Side-chain substitutions in a minibinder for an AsnC family regulator

An exposed β-strand poses two chemical problems at once: its backbone needs hydrogen-bond partners, and the hydrophobic side chains around it need cover from water. This site, on an AsnC family transcriptional regulator from the TACK group, has such a strand, with a helix beside it and charged residues around the rim.

Target sequence: MVDVAIKAYVLFKVSSGAERELCRKISNLDEVLEASVIYGEYDLIAKVKVGDLPELETFLTEKMRTLPSVILTSTMIVAREYKGKSERNRMNTVNTKEKT

Starting binder, 78 residues: PNFALAAALAARYANGGGKLLEIFFIPFEYFRDVLGPDLSDDEALRYAADFARRRISPDKRFEVDDHGDYAVLVIRAR

Modelled complex:
Amino acid sequence: MVDVAIKAYVLFKVSSGAERELCRKISNLDEVLEASVIYGEYDLIAKVKVGDLPELETFLTEKMRTLPSVILTSTMIVAREYKGKSERNRMNTVNTKEKT
Amino acid sequence: PNFALAAALAARYANGGGKLLEIFFIPFEYFRDVLGPDLSDDEALRYAADFARRRISPDKRFEVDDHGDYAVLVIRAR
């Protein structure tokens, strides 16, 4: 069995008015790659990375569900991920900077 | 994953009694990547249920449903 990092999208339903403050708090967690306030049935989405499924569950229970105002989480495990062209270009710019 | 589908399923499960706390959508592909490519859907569902049973605190309850290409793990307050 090979350890493969797991990525997931976590959708949050939160108490009215808590969206921005909670999103900022979530974005500061080490496991969180990005977090956004969104419109629709859910109020926030976070992309997270952890070591495996047990670590994901522990992270959600201990660090996300303990945040004030979280009503419901819906977590989607990433099956496959492809980097967009813009993201690849940004990474290349950081890595190869200043040989213009 | 289909976020509109996730929202619709959350609404459906909210009607199932108890306070809905978490929903996990776990592709069977994830289980096959971890446990082997020949893992059956039924074996993956059992793994998900065993995982939940061992990890979920006693003040919560869970159910696992088969949705074809993925398992849905639902966690509620007891």

The binder's first strand pairs with target T73, T75 and I77, while its helices meet the surfaces on either side. Structures and outcomes, whether gains, losses or ties in binding, are computed rather than measured. Each mutant is made from, and compared with, the best design so far, called the template. Substitutions always refer to the binder.

1. I26R changes an isoleucine in the binder's first strand that rests against target I77. A note on I26R: predicted binding falls sharply. The mutant has no reliable placement on the target, so its contacts cannot be read. A long, charged side chain is probably costly to bury against an isoleucine.

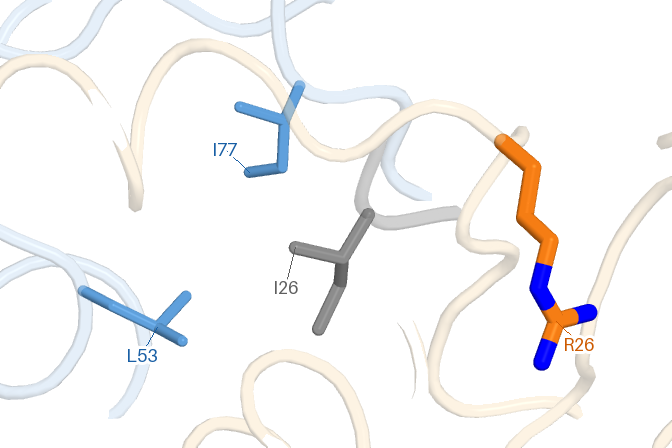
I26R overlaid on the template's pose near target L53 and I77, with the old side chain gray, the new one orange and target residues blue. These views use one predicted model apiece and draw its polar contacts as dashes; the discussion ignores those that don't recur across predictions.

2. Y30F removes the hydroxyl from a second-helix tyrosine that touches target I6 and L53 and hydrogen-bonds to the L53 backbone. The computation for Y30F gives much weaker binding, and no dependable pose emerges. Since phenylalanine keeps the ring, the hydroxyl and its hydrogen bond are the likely missing ingredient.

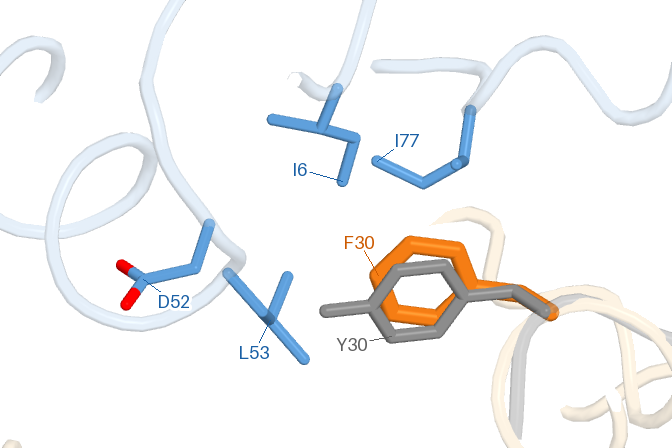
Y30F overlaid on the template's pose, with target I6, D52, L53 and I77.

3. E22P replaces a first-strand glutamate that lies against target R65 and near the like charge of target E57. The predicted change in binding is a large decrease, with the binder's position left uncertain. Proline lacks an amide hydrogen and restricts the backbone, so it may distort the stretch where binder L21 and I23 pair with the target.

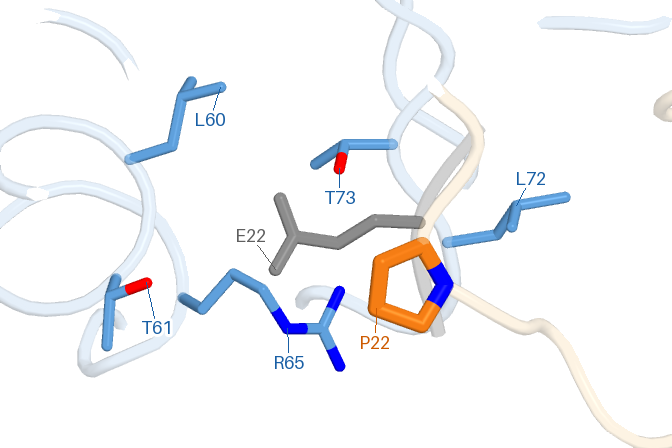
E22P overlaid on the template's pose, near target L60, R65, L72 and T73.

4. F51D+R55K alters the third helix. Binder F51 covers target L53, P54 and E57, while binder R55 forms a salt bridge with target E57 and hydrogen-bonds to target T58 and the P54 backbone. For this pair, modelled binding goes far down, and the complex is poorly defined. Losing the aromatic surface or arginine's hydrogen bonds could each matter, and this mutant cannot separate them.

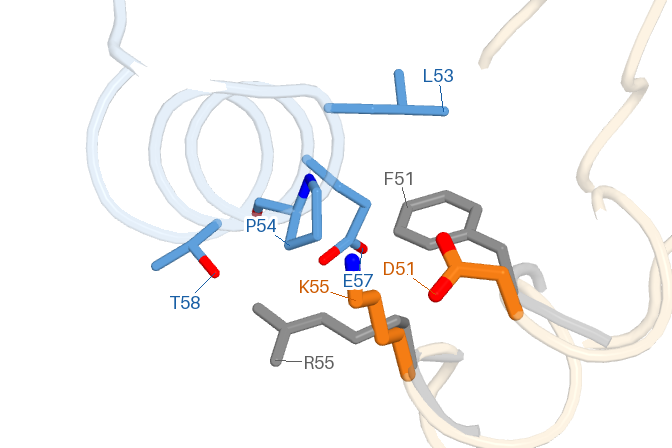
F51D+R55K overlaid on the template's pose, with target L53, P54, E57 and T58.

5. K60E reverses the charge of a second-strand lysine close to target R65. Computed binding is essentially unaltered, and the template stays. The glutamate forms a salt bridge with target R65, while binder R55 trades its hydrogen bond to target T58 for new ones to T61 and the E57 backbone, and binder F51 leaves target P54. These shifts may cancel, or the salt bridge may be worth little in water.

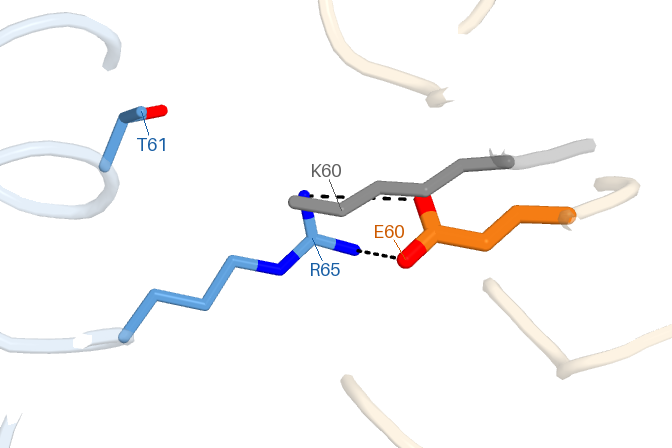
K60E beside target T61 and R65.

6. P27I replaces the proline that ends the first strand and touches target I77 and A79. The expected effect on binding is a steep decrease. No trustworthy arrangement of the complex results. Isoleucine is also hydrophobic, which suggests that proline's compact shape or backbone constraint is what counts here.

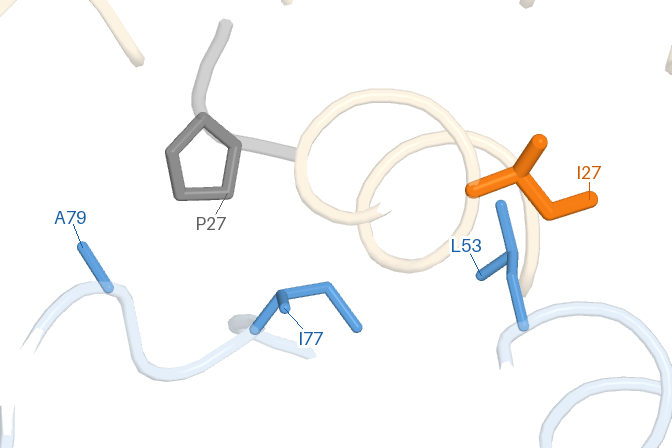
P27I overlaid on the template's pose, with target L53, I77 and A79.

7. F24S changes a first-strand phenylalanine nestled against target L56, L60 and T75. With F24S, predicted binding drops a long way, and the binder finds no clear seat. Small, polar serine probably leaves this hydrophobic patch between the target's helix and strand unfilled.

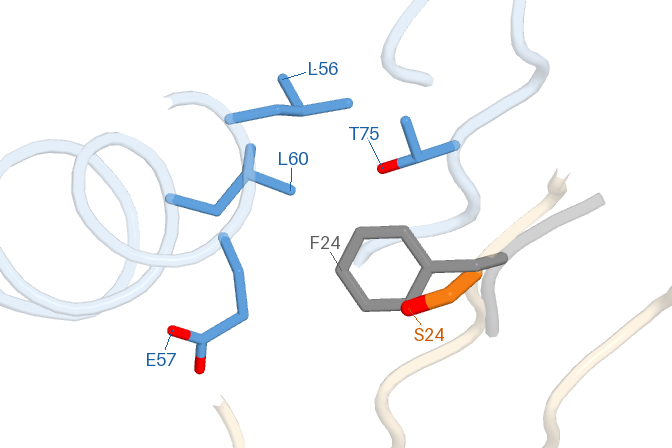
F24S overlaid on the template's pose, with target L56, E57, L60 and T75.

8. V34M lengthens a second-helix valine that only grazes target M1. The calculation gives about the same binding, so the substitution is not kept. The methionine makes no persistent contact with the target, and its extra length presumably buries nothing useful.

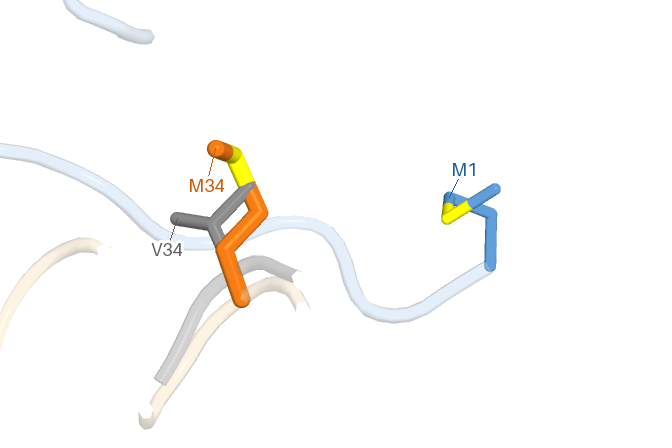
V34M near target M1.

9. Y30L puts leucine in place of the tyrosine that meets target I6 and L53 and bonds to the L53 backbone. The predicted change in binding is a decrease, again without a reliable pose. Leucine and phenylalanine both lack the hydroxyl, which supports a role for that hydrogen bond. Why leucine costs less is unclear.

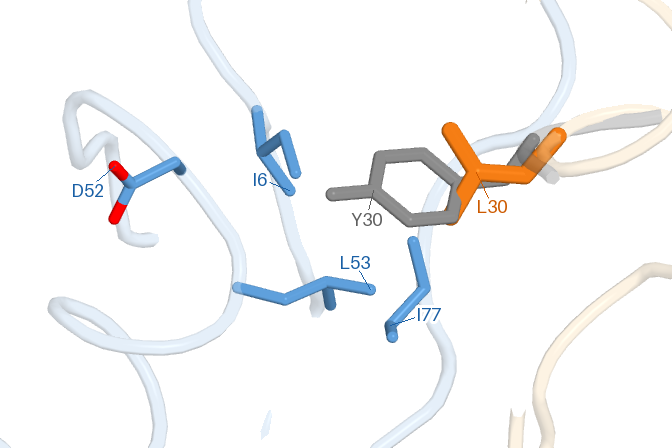
Y30L with target I6, D52, L53 and I77.

10. F51E replaces the third-helix ring that lies over target L53, P54 and E57. Modelled binding goes down, and the placement is too uncertain to assign contacts. Glutamate probably gives up nonpolar packing while bringing a negative charge toward target E57. Binder R55 is unchanged here, so position 51 matters in its own right.

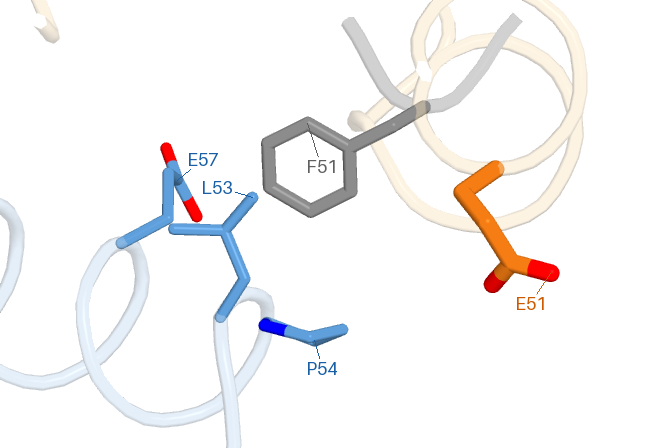
F51E with target L53, P54 and E57.

11. F25M changes a first-strand residue whose backbone pairs with target T75 and I77 and whose ring touches target M76. Computed binding is much tighter, and this mutant becomes the template. Methionine keeps those contacts and adds target S74. Elsewhere, binder P1 reaches target I45, binder F3 exchanges target M76 for I38, and binder A6 gains a backbone hydrogen bond to target Y42. The flexible side chain may let the first helix settle more snugly.

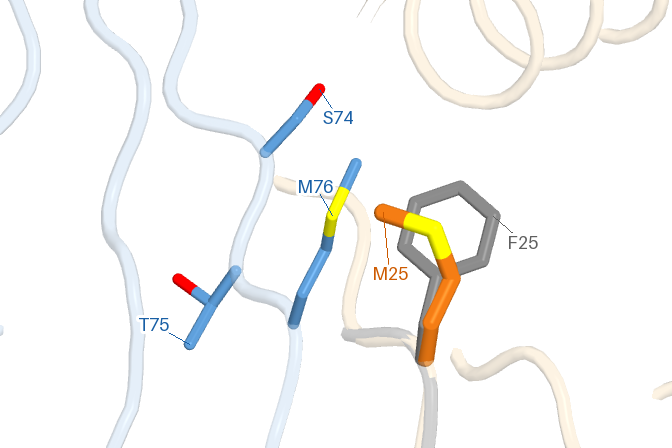
F25M with target S74, T75 and M76.

12. I23Q replaces a first-strand isoleucine that pairs through its backbone with target T73 and T75 and leans on target S74. The expected effect is a decrease in binding. Glutamine keeps these contacts and even adds a hydrogen bond to target S74. That bond probably fails to repay the cost of stripping water from the amide and losing a strand-favoring residue.

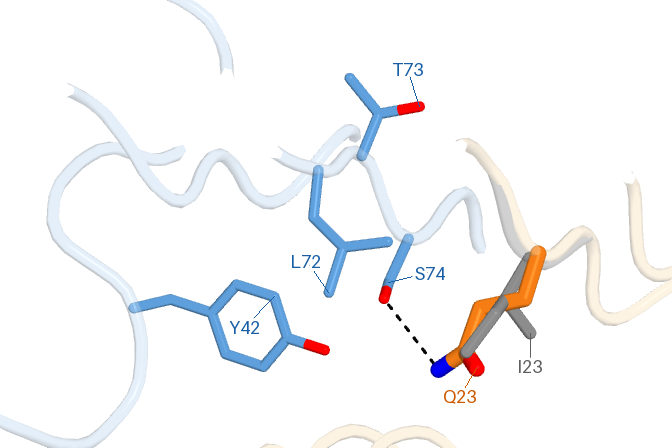
I23Q with target Y42, L72, T73 and S74.

13. A6L enlarges the first-helix alanine that sits against target Y42 and hydrogen-bonds to it through the backbone. For A6L, predicted binding goes down steeply. Leucine contacts target L11 and M76 instead, and binder M25, E29 and R55 lose contacts with target S74, R80 and the P54 backbone, respectively. The added bulk seems to displace the helix and disturb distant parts of the interface.

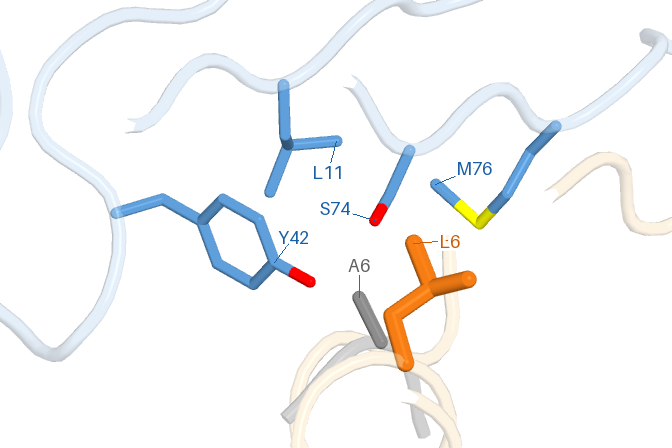
A6L with target L11, Y42, S74 and M76.

14. E22N+F51E changes the strand glutamate, now only brushing target L60, R65, L72 and T73, and the ring covering target L53, P54 and E57. The computation gives far weaker binding. The asparagine hydrogen-bonds to target T73, but the new glutamate holds no lasting contact. Binder Y30 also loses its grip on target L53, and binder A6 its packing against target Y42. F51E was unfavorable alone on the earlier template and plausibly contributes, while the share of E22N is unknown.

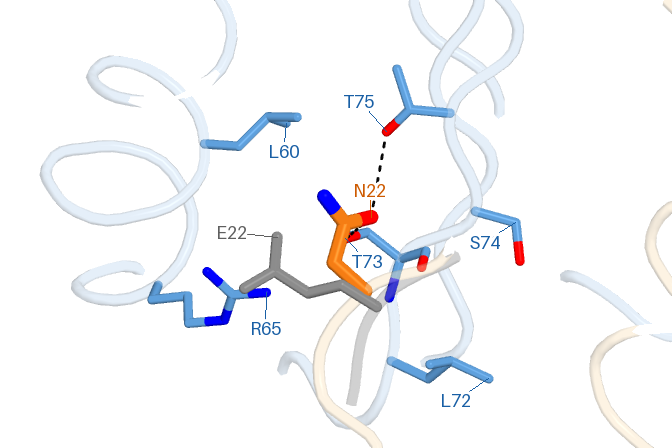
E22N with target L60, R65 and L72 through T75.

15. F24I exchanges the first-strand ring, which now touches target L60 and T75, for a branched aliphatic side chain. The predicted change in binding is an increase, and F24I joins F25M in the template. Isoleucine touches the same residues and binder M25 loses target S74, so the contacts do not explain the gain. Perhaps β-branching steadies the strand while preserving the hydrophobic cover that serine lacks.

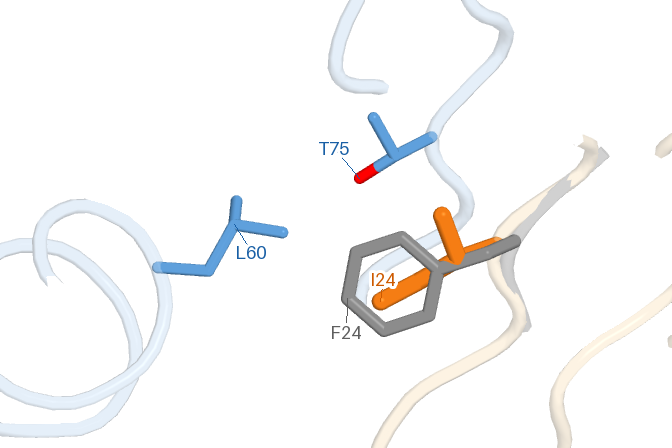
F24I with target L60 and T75.

16. F51L substitutes leucine for the phenylalanine over target L53, P54 and E57. Here modelled binding falls sharply. Leucine retains target L53 and P54 but misses E57. Binder L21 and E22 also lose target R65, with E22 turning to target L60 and T73. Taken with the acidic substitutions, this suggests that the position needs a broad ring as well as hydrophobicity.

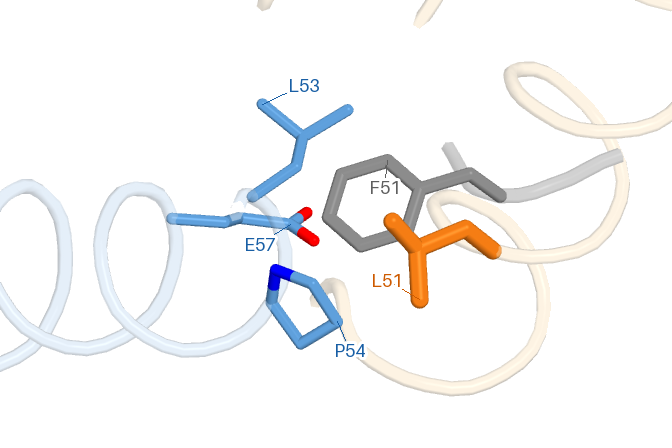
F51L with target L53, P54 and E57.

17. P1M replaces the binder's N-terminal proline, which rests on target Y9, I45 and M76. Computed binding is weaker. Methionine keeps target Y9 and I45 but not M76. Binder F31 gains target L53, while binder F3 loses target I38 and binder L21 loses a backbone hydrogen bond to target R65. A flexible chain may fit this patch less well than a compact ring.

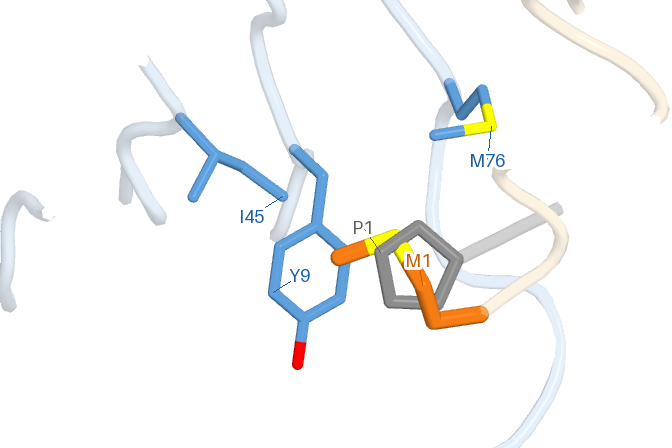
P1M with target Y9, I45 and M76.

18. D33N+A48L changes a second-helix aspartate that skims target V2 and a third-helix alanine with no consistent target contact. The expected effect is an increase in binding, and both substitutions enter the template. The asparagine just reaches target V4, and the leucine lightly meets target L53. Such faint contacts explain little. Removing a charge or improving packing between the binder's helices might help, but neither substitution can be credited alone.

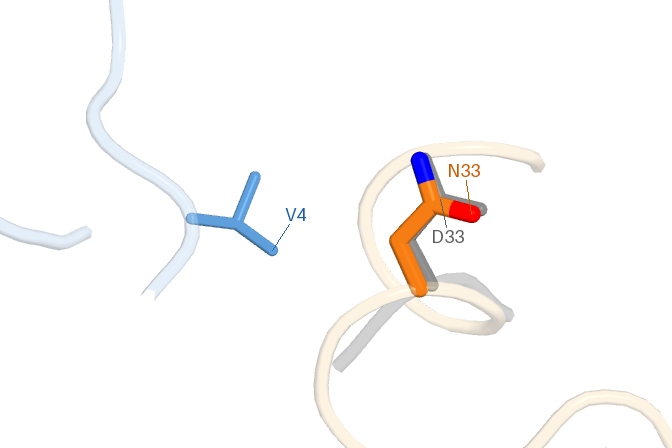
D33N near target V4.

19. P1I places isoleucine at the N-terminus, where proline contacts target Y9, I45 and M76. With P1I, predicted binding goes down, and the template stays. Isoleucine touches the same residues, so lost partners are not the explanation. As methionine also falls short, proline's rigidity or exact shape is the likelier advantage.

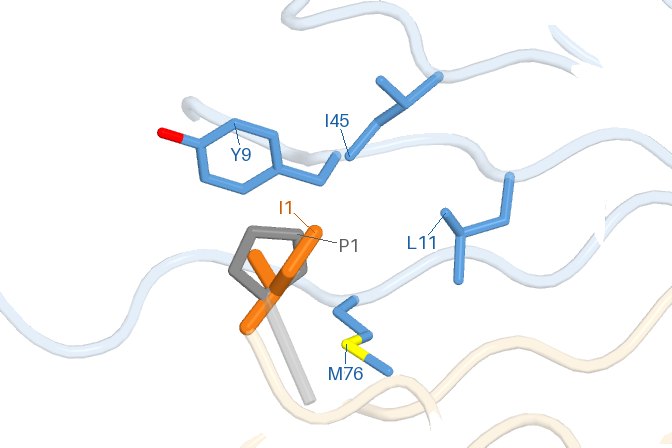
P1I with target Y9, L11, I45 and M76.

The best design overall is mutant 18, which carries F24I+F25M+D33N+A48L. It is predicted to bind far better than the starting design, and its interface is modelled with confidence.

Final sequence: PNFALAAALAARYANGGGKLLEIIMIPFEYFRNVLGPDLSDDEALRYLADFARRRISPDKRFEVDDHGDYAVLVIRAR

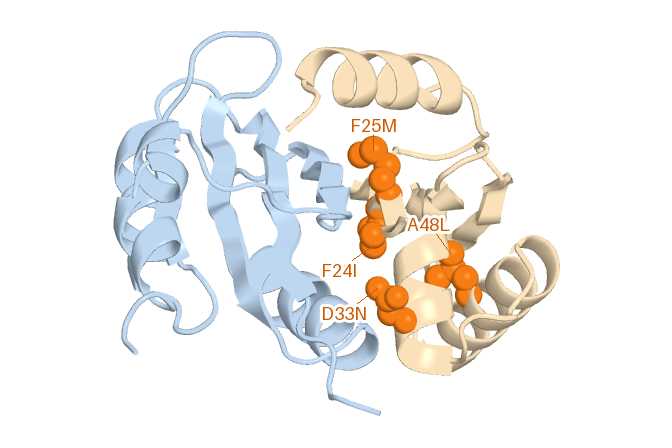
The whole final complex, with the target pale blue, the binder pale orange and side chains that differ from the start as orange spheres.

The predictions favor a binder that pairs its backbone at positions 21, 23 and 25 with target T73, T75 and I77, and lines that strand with nonpolar side chains. Among the residues compared, the preference is for isoleucine at binder positions 23, 24 and 26, methionine at 25 and proline at 27. On one flank, compact binder residues fare best: P1 against target Y9, I45 and M76, and A6 against target Y42.

On the other flank, the predictions favor aromatic residues around target L53, namely binder Y30 with its hydroxyl and binder F51 with its full ring. The best design also keeps salt bridges from binder E29 to target R80 and from binder R55 to target E57, though neither is tested alone. Binder N33 and L48 are favored as a pair.

The changes to avoid, by these predictions, are polar or charged side chains at binder positions 23, 24, 26 and 51, proline at 22, bulk at 6, and loss of the prolines at 1 and 27. A new hydrogen bond or salt bridge does not by itself improve predicted binding, which appears to depend more on closely fitted hydrophobic side chains around an intact strand pairing.